Client: Which surface does this minibinder cover on its target, a bacterial PIN domain-containing protein?

Target sequence: MKKYVVVDTNVLVSALITRNENASTVKILRYLSQNKIVPVYSSDIVKGYYEVLRREKFKLSEEIVSAVIHDIVTNGLEVTDIVEVKEEMPDPKDVVFYAVTLTTKDKGTFLVTGNGKHFPVKSFIVTPAELVDILEKNYGKKTT

Starting binder, 70 residues: MEKLYNFRRRAAKKALEYIREKGMDWDELIEALKEKFKEEIDGADNKEDYIMHLFEGVYIGMVLFRMENQ

Backbone model:
Amino acid sequence: MKKYVVVDTNVLVSALITRNENASTVKILRYLSQNKIVPVYSSDIVKGYYEVLRREKFKLSEEIVSAVIHDIVTNGLEVTDIVEVKEEMPDPKDVVFYAVTLTTKDKGTFLVTGNGKHFPVKSFIVTPAELVDILEKNYGKKTT
Amino acid sequence: MEKLYNFRRRAAKKALEYIREKGMDWDELIEALKEKFKEEIDGADNKEDYIMHLFEGVYIGMVLFRMENQ
Repeated sequence: MKKYVVVDTNVLVSALITRNENASTVKILRYLSQNKIVPVYSSDIVKGYYEVLRREKFKLSEEIVSAVIHDIVTNGLEVTDIVEVKEEMPDPKDVVFYAVTLTTKDKGTFLVTGNGKHFPVKSFIVTPAELVDILEKNYGKKTT
Repeated sequence: MEKLYNFRRRAAKKALEYIREKGMDWDELIEALKEKFKEEIDGADNKEDYIMHLFEGVYIGMVLFRMENQ
């Protein structure tokens, strides 16, 4: 079964700028490209992706930024009726990621973030490494 | 940085060609492109950066293929 995943913007940033080909964020980008995960997003999340990935300091071409976001929007699940978050959160910008994850709880949605301390402690909020471990168990390791 | 962006663009174009002609998936594309560009990667001062731009190129190529089929 495909896994539903809300992707924190910084996971995309790491995947696109890291020099480490074995990084967990790079492996997550690979699973996205293979349609093995379903990215879950809202319009606000996508707006945030564009705003962050286009920052001059990251030196990302419009070609790759457009490709990543197009892939997410085209193959992902858009959420429009977003639940209210009752928990207090340290950074208001993180609320939408948590809210969208809660809204799709019935699909078993994970939130993947390297910044777990910014979120309530929940089993469905995972690091990139934890998500890769989950995905590898689900699909097994393939040699092709 | 200009060399790396040029390389990624060429990798994306080649990835798209391999998908069109042979239906390669991600893992097949990575291996085929590592072989196709082996001399350039092996000659690079920072092979890790070239490998990461190869991955980006494959991703772009796969997106371009899907756009063609919409």

Consultant: It covers a mostly helical patch, with target residues V26, L29, I64, A67 and V68 providing a nonpolar surface and R19, E21, R30, E63 and D71 placing charges around it. The binder's third helix lies across the patch, while its first two helices touch the edges. All structures and outcomes here come from computation, and none has been checked by experiment.

Client: The starting design is our baseline. What does R66N do in the first round?

Consultant: It ranks worse. Binder R66, in the third helix, forms a salt bridge with target D71 and a hydrogen bond to the backbone of target S33. With asparagine there, the binder cannot be placed reliably. A short, neutral side chain probably lacks the reach and charge this site suits, so R66 stays.

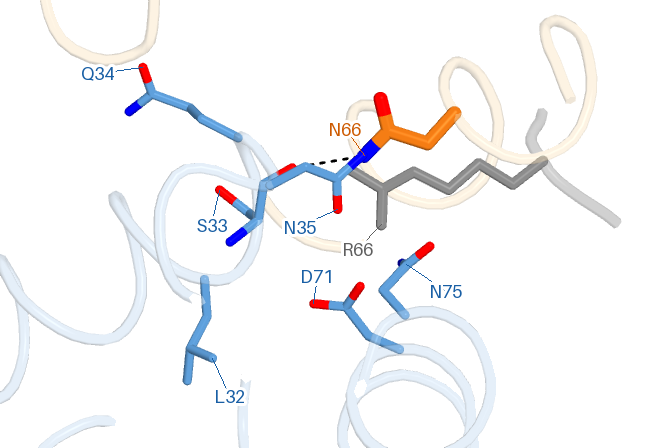
R66N is shown near target S33, N35 and D71, with the old side chain gray, the new one orange and target residues blue. Each close-up shows one of several predicted models, with close polar atoms joined by dashes; a bond that most other predictions lack is treated as absent in the text.

Client: What about Y59R together with R66P?

Consultant: The pair is disfavored by the calculation and is dropped. Binder Y59, also in the third helix, rests against target L29, S33, A67, V68 and D71, and hydrogen-bonds to D71. The variant's position is too uncertain to describe new contacts. Arginine would bring charge onto a largely nonpolar surface, while proline would remove the salt bridge at 66 and could distort the helix. Either might be responsible.

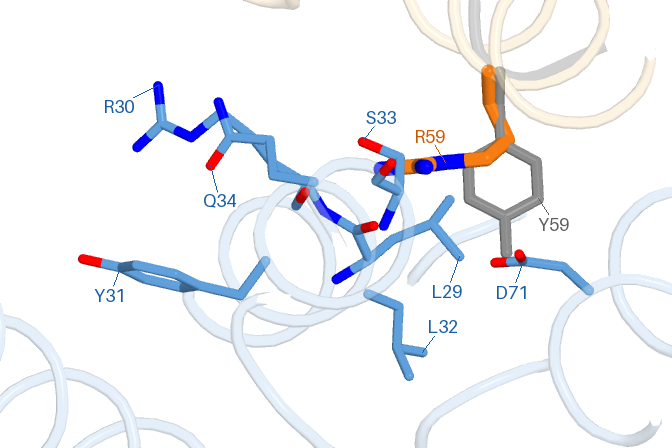
Y59R is shown near target L29, S33 and D71, with the variant laid onto the earlier design's pose.

Client: How does N46D fare?

Consultant: It is predicted to be harmless, with no advantage either. Binder position 46 lies in a loop, where neither side chain keeps a lasting contact with the target. Elsewhere, binder V63 loses touch with target H70, at no evident cost. The baseline is unchanged.

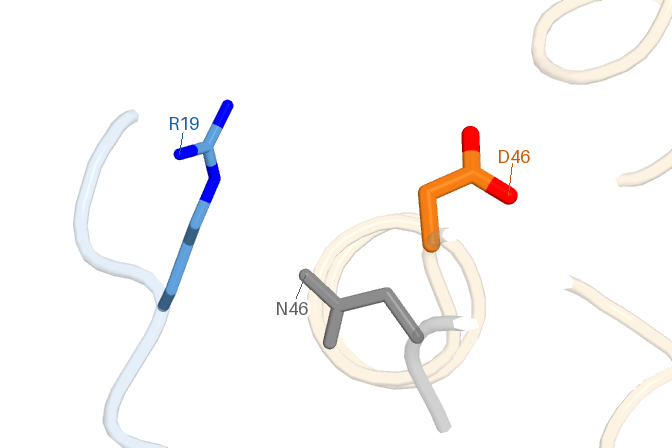
N46D is shown with target R19.

Client: And E56H?

Consultant: Predicted affinity increases greatly. In the third helix, binder E56 lies against target I64. Histidine keeps that contact, packs against target L16 and hydrogen-bonds to its backbone. A ring that can stay neutral and donate a hydrogen bond plausibly suits this nonpolar spot better than a carboxylate. Other contacts shift too: binder W26, for example, trades target Q34 for L29. E56H joins the baseline.

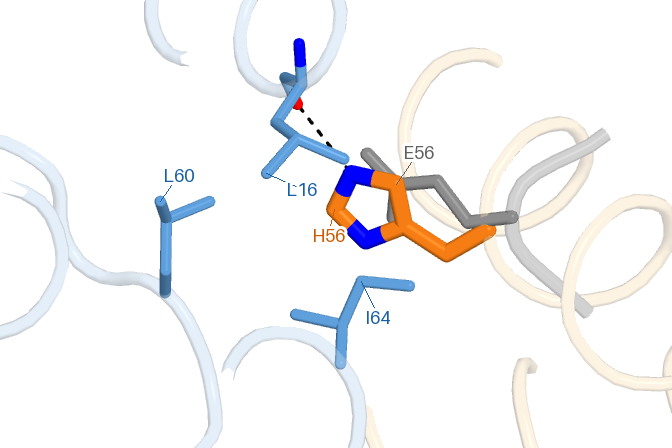
E56H is shown among target L16, L60 and I64.

Client: With H56 in place, what happens with D27E?

Consultant: The ranking hardly moves. Binder D27, in the second helix, forms a salt bridge with target R30. The longer glutamate preserves it and adds packing against target R30 and K142. Either acid seems to supply the charge pairing, with the extra contact adding little. D27 is retained.

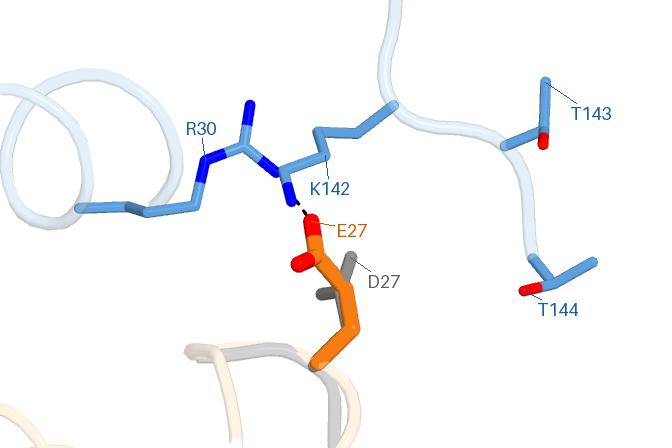
D27E is shown with target R30 and K142.

Client: The next round combines K34I and E48D. What is the result?

Consultant: Together they are predicted to be harmful. Binder K34, in the second helix, has a salt bridge with target E21, whereas isoleucine makes no consistent contact. Binder E48, in the third helix, has one with target R19; the shorter aspartate still touches R19 but loses the bridge. Binder W26 also loses target L29. The missing charge pairs are a likely cause, though the substitutions cannot be judged separately. Neither is kept.

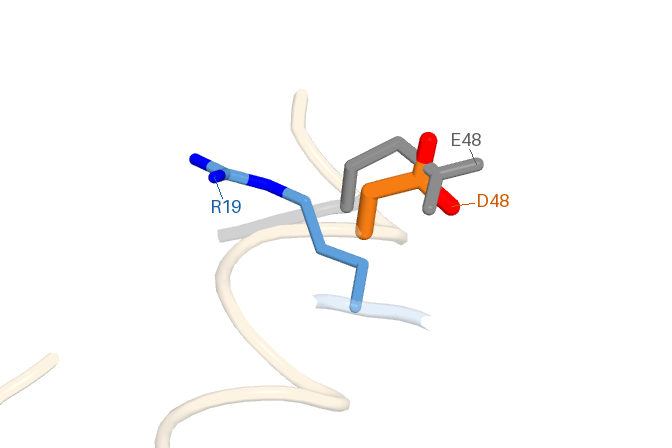
E48D is shown beside target R19.

Client: What about R9A with E31Q?

Consultant: Predicted affinity stays about level. In the binder's first helix, alanine gives up the salt bridge from R9 to target E63. In the second, glutamine replaces an acid sitting close to target E21, turning a likely repulsion into a hydrogen bond. Binder I60 also gains contact with target E63. These effects may cancel, or each may be small. The baseline stays as it is.

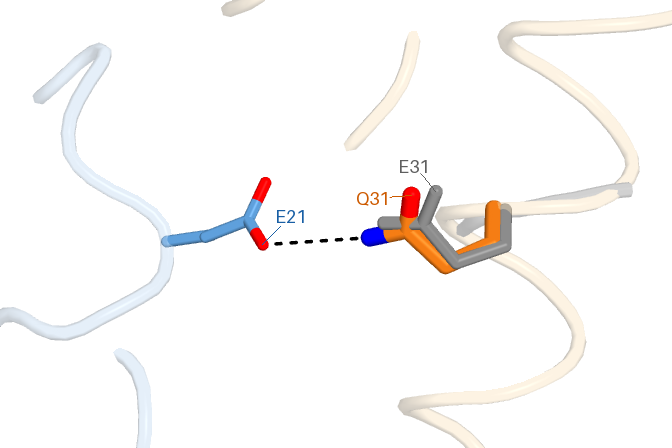
E31Q is shown beside target E21.

Client: How does R66K compare?

Consultant: It is strongly favored by the calculation. In the baseline, binder R66 bridges to target D71, touches target N35 and hydrogen-bonds to the backbone of target S33. Lysine keeps all of this, packs against S33, and adds hydrogen bonds to N35 and the backbone of target L32. Its compact charged tip probably fits among these oxygen atoms better than arginine's broad, flat group. Elsewhere, binder M67 gains target H70 and binder W26 loses target L29. The baseline now carries E56H and R66K.

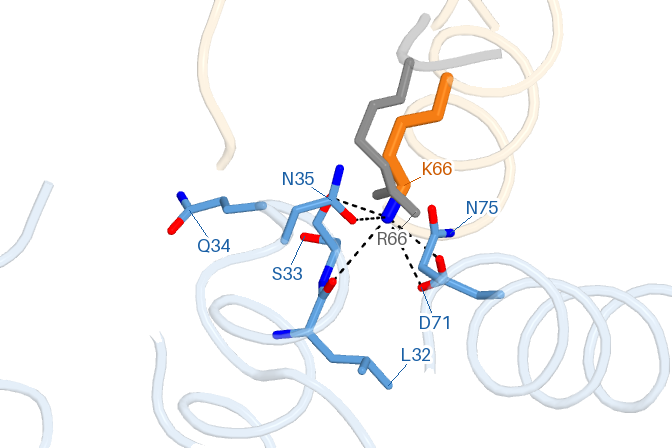
R66K is shown among target L32, S33, N35 and D71.

Client: What does H56R do on that baseline?

Consultant: Predicted affinity decreases. Arginine still hydrogen-bonds to the backbone of target L16 and touches target I64, but histidine's packing against L16 disappears, as does a contact between binder F55 and target N20. This suggests that the fit of the ring matters alongside the hydrogen bond. H56 stays.

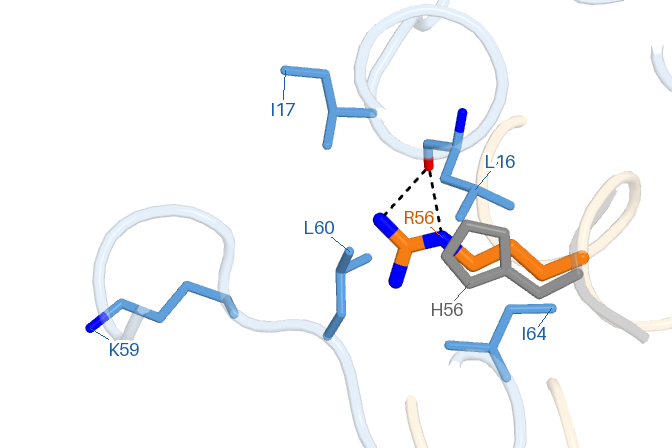
H56R is shown near target L16, I17 and I64.

Client: And D27S combined with K66Y?

Consultant: That variant ranks far worse and is set aside. It has no dependable placement on the target, so the explanation rests on what is removed. Serine cannot replace binder D27's salt bridge to target R30, and a bulky, neutral tyrosine is unlikely to reproduce binder K66's bonds around target S33 and D71. This round does not show how the loss divides between them.

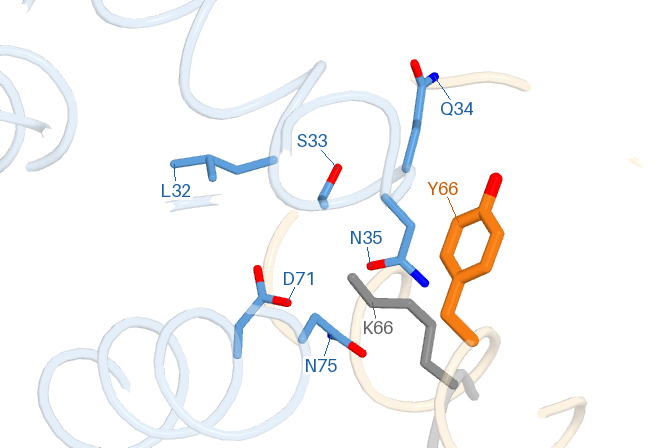
K66Y is shown near target L32, S33, N35 and D71.

Client: What about K66H alone?

Consultant: It is predicted to be very harmful. Histidine only grazes target N35, losing lysine's hydrogen bonds and its salt bridge to target D71. The bridge between binder R9 and target E63 goes too. As with asparagine, the likely problem is too little reach and no reliable positive charge. K66 remains.

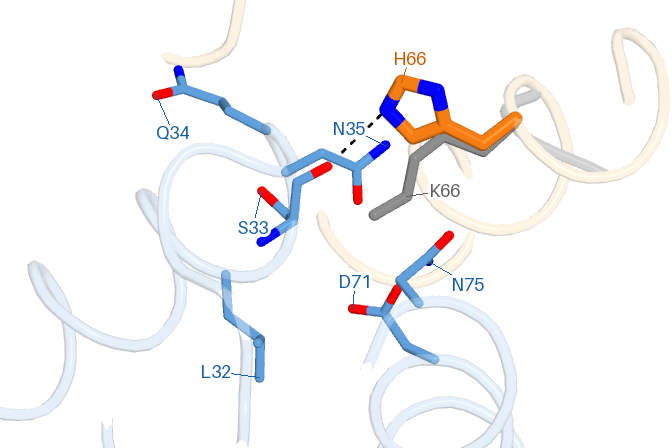
K66H is shown with target L32, S33, N35 and D71.

Client: How does I60M do?

Consultant: The calculation has no clear preference. Both side chains sit against target E63 and I64 from the binder's third helix, while neighboring binder Y59 loses contact with target A67 in the variant. Either nonpolar residue appears adequate, and the baseline keeps I60.

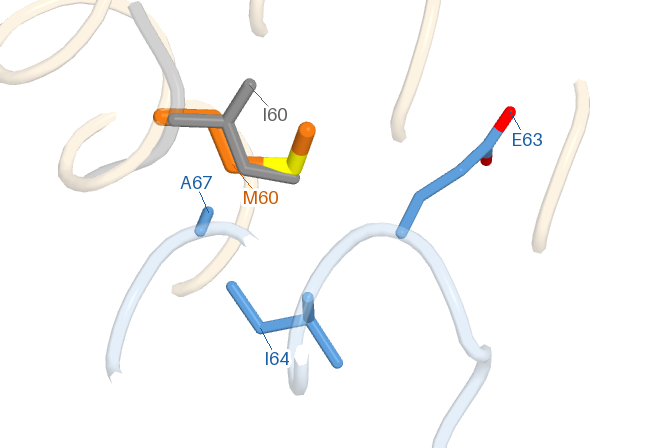
I60M is shown near target E63, I64 and A67.

Client: What comes of I30V with F55I?

Consultant: This pair ranks far better and enters the baseline. Binder position 30, in the second helix, only brushes target E21 before and after. In the third helix, binder F55 lies against target R19, N20 and E21, whereas isoleucine touches just E21, which binder I51 now also reaches. These contacts do not explain so large a gain. Smaller side chains might let the helices settle better against the target loop, but neither substitution can be credited alone.

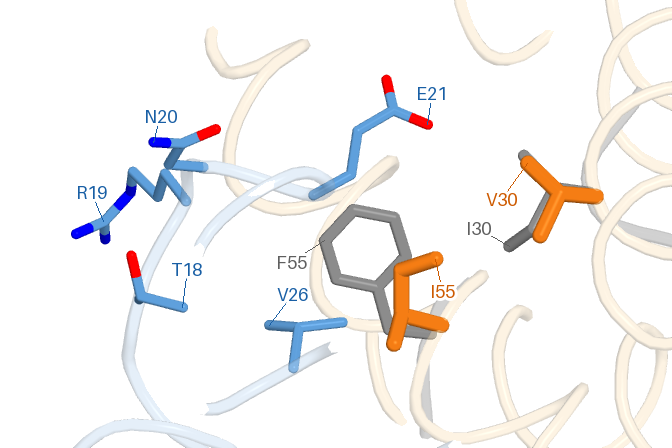
F55I and I30V are shown near target R19, N20, E21 and V26.

Client: What is the effect of R9Y?

Consultant: Predicted affinity is essentially unchanged. Tyrosine loses binder R9's salt bridge to target E63 and finds no stable partner, while binder I60 picks up contact with E63. As in the round containing R9A, the bridge looks dispensable. R9Y is not carried forward.

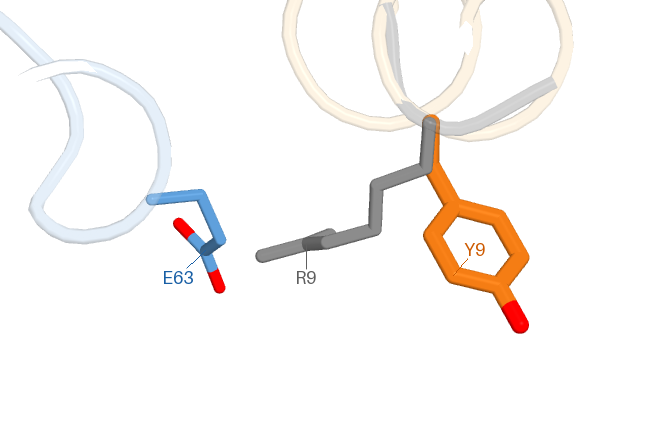
R9Y is shown beside target E63.

Client: And Y5N?

Consultant: It ranks about the same as the baseline. Binder Y5, in the first helix, hydrogen-bonds to the backbone of target K59 and leans on target S61. Asparagine loses the bond and scarcely reaches S61, which suggests this edge contact contributes little. Y5 stays.

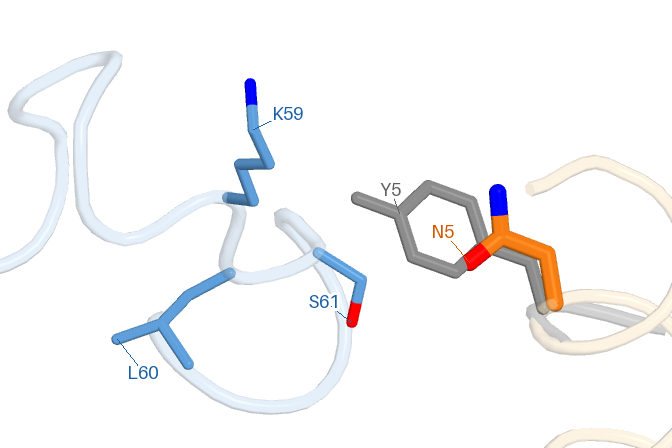
Y5N is shown near target K59, L60 and S61.

Client: What does Y5H do?

Consultant: It is predicted to be harmless, without being helpful. Histidine keeps the packing against target S61 but loses the bond to target K59. As with Y5N, binder I60 gains contact with target E63. Position 5 seems tolerant, and the baseline is unchanged.

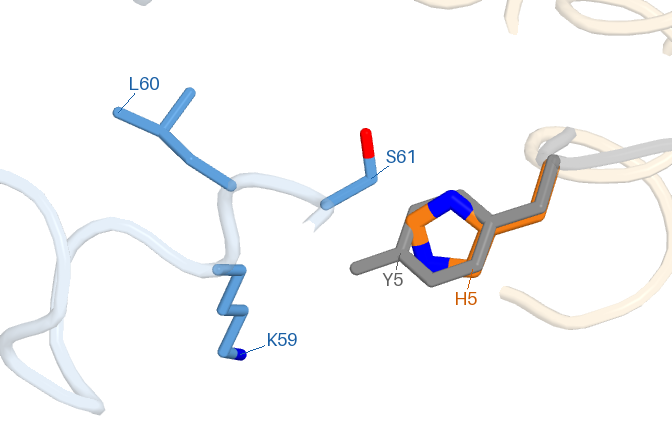
Y5H is shown with target K59, L60 and S61.

Client: Which design ranks best overall?

Consultant: The one carrying I30V, F55I, E56H and R66K. It ranks far better than the start, and its interface is predicted with confidence.

Its sequence is: MEKLYNFRRRAAKKALEYIREKGMDWDELVEALKEKFKEEIDGADNKEDYIMHLIHGVYIGMVLFKMENQ

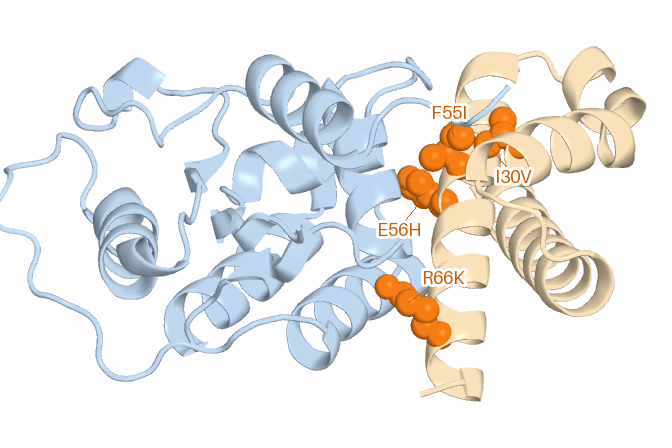
The whole final complex is shown with the target pale blue, the binder pale orange and side chains that differ from the start as orange spheres.

Client: So what does this target want from a binder?

Consultant: The predictions favor a third helix anchored at binder positions 56 and 66. At 56 they prefer histidine, which both packs against target L16 and bonds to its backbone. At 66 they prefer lysine, whose charged tip reaches target D71, N35 and the backbone of L32 and S33. Between these, binder Y59 covers the nonpolar center, although its contribution is never isolated. The smaller nonpolar residues V30 and I55 are favored as a pair.

Around the edge, the modelled binder matches target charges: D27 with target R30, K34 with target E21, and E48 and D49 near target R19. Binder positions 5, 9, 46 and 60 tolerate the substitutions tried, and 27 accepts either acid. The predictions argue against glutamate or arginine at 56, short or uncharged side chains at 66, and giving up the charge pairing at 34 and 48 together.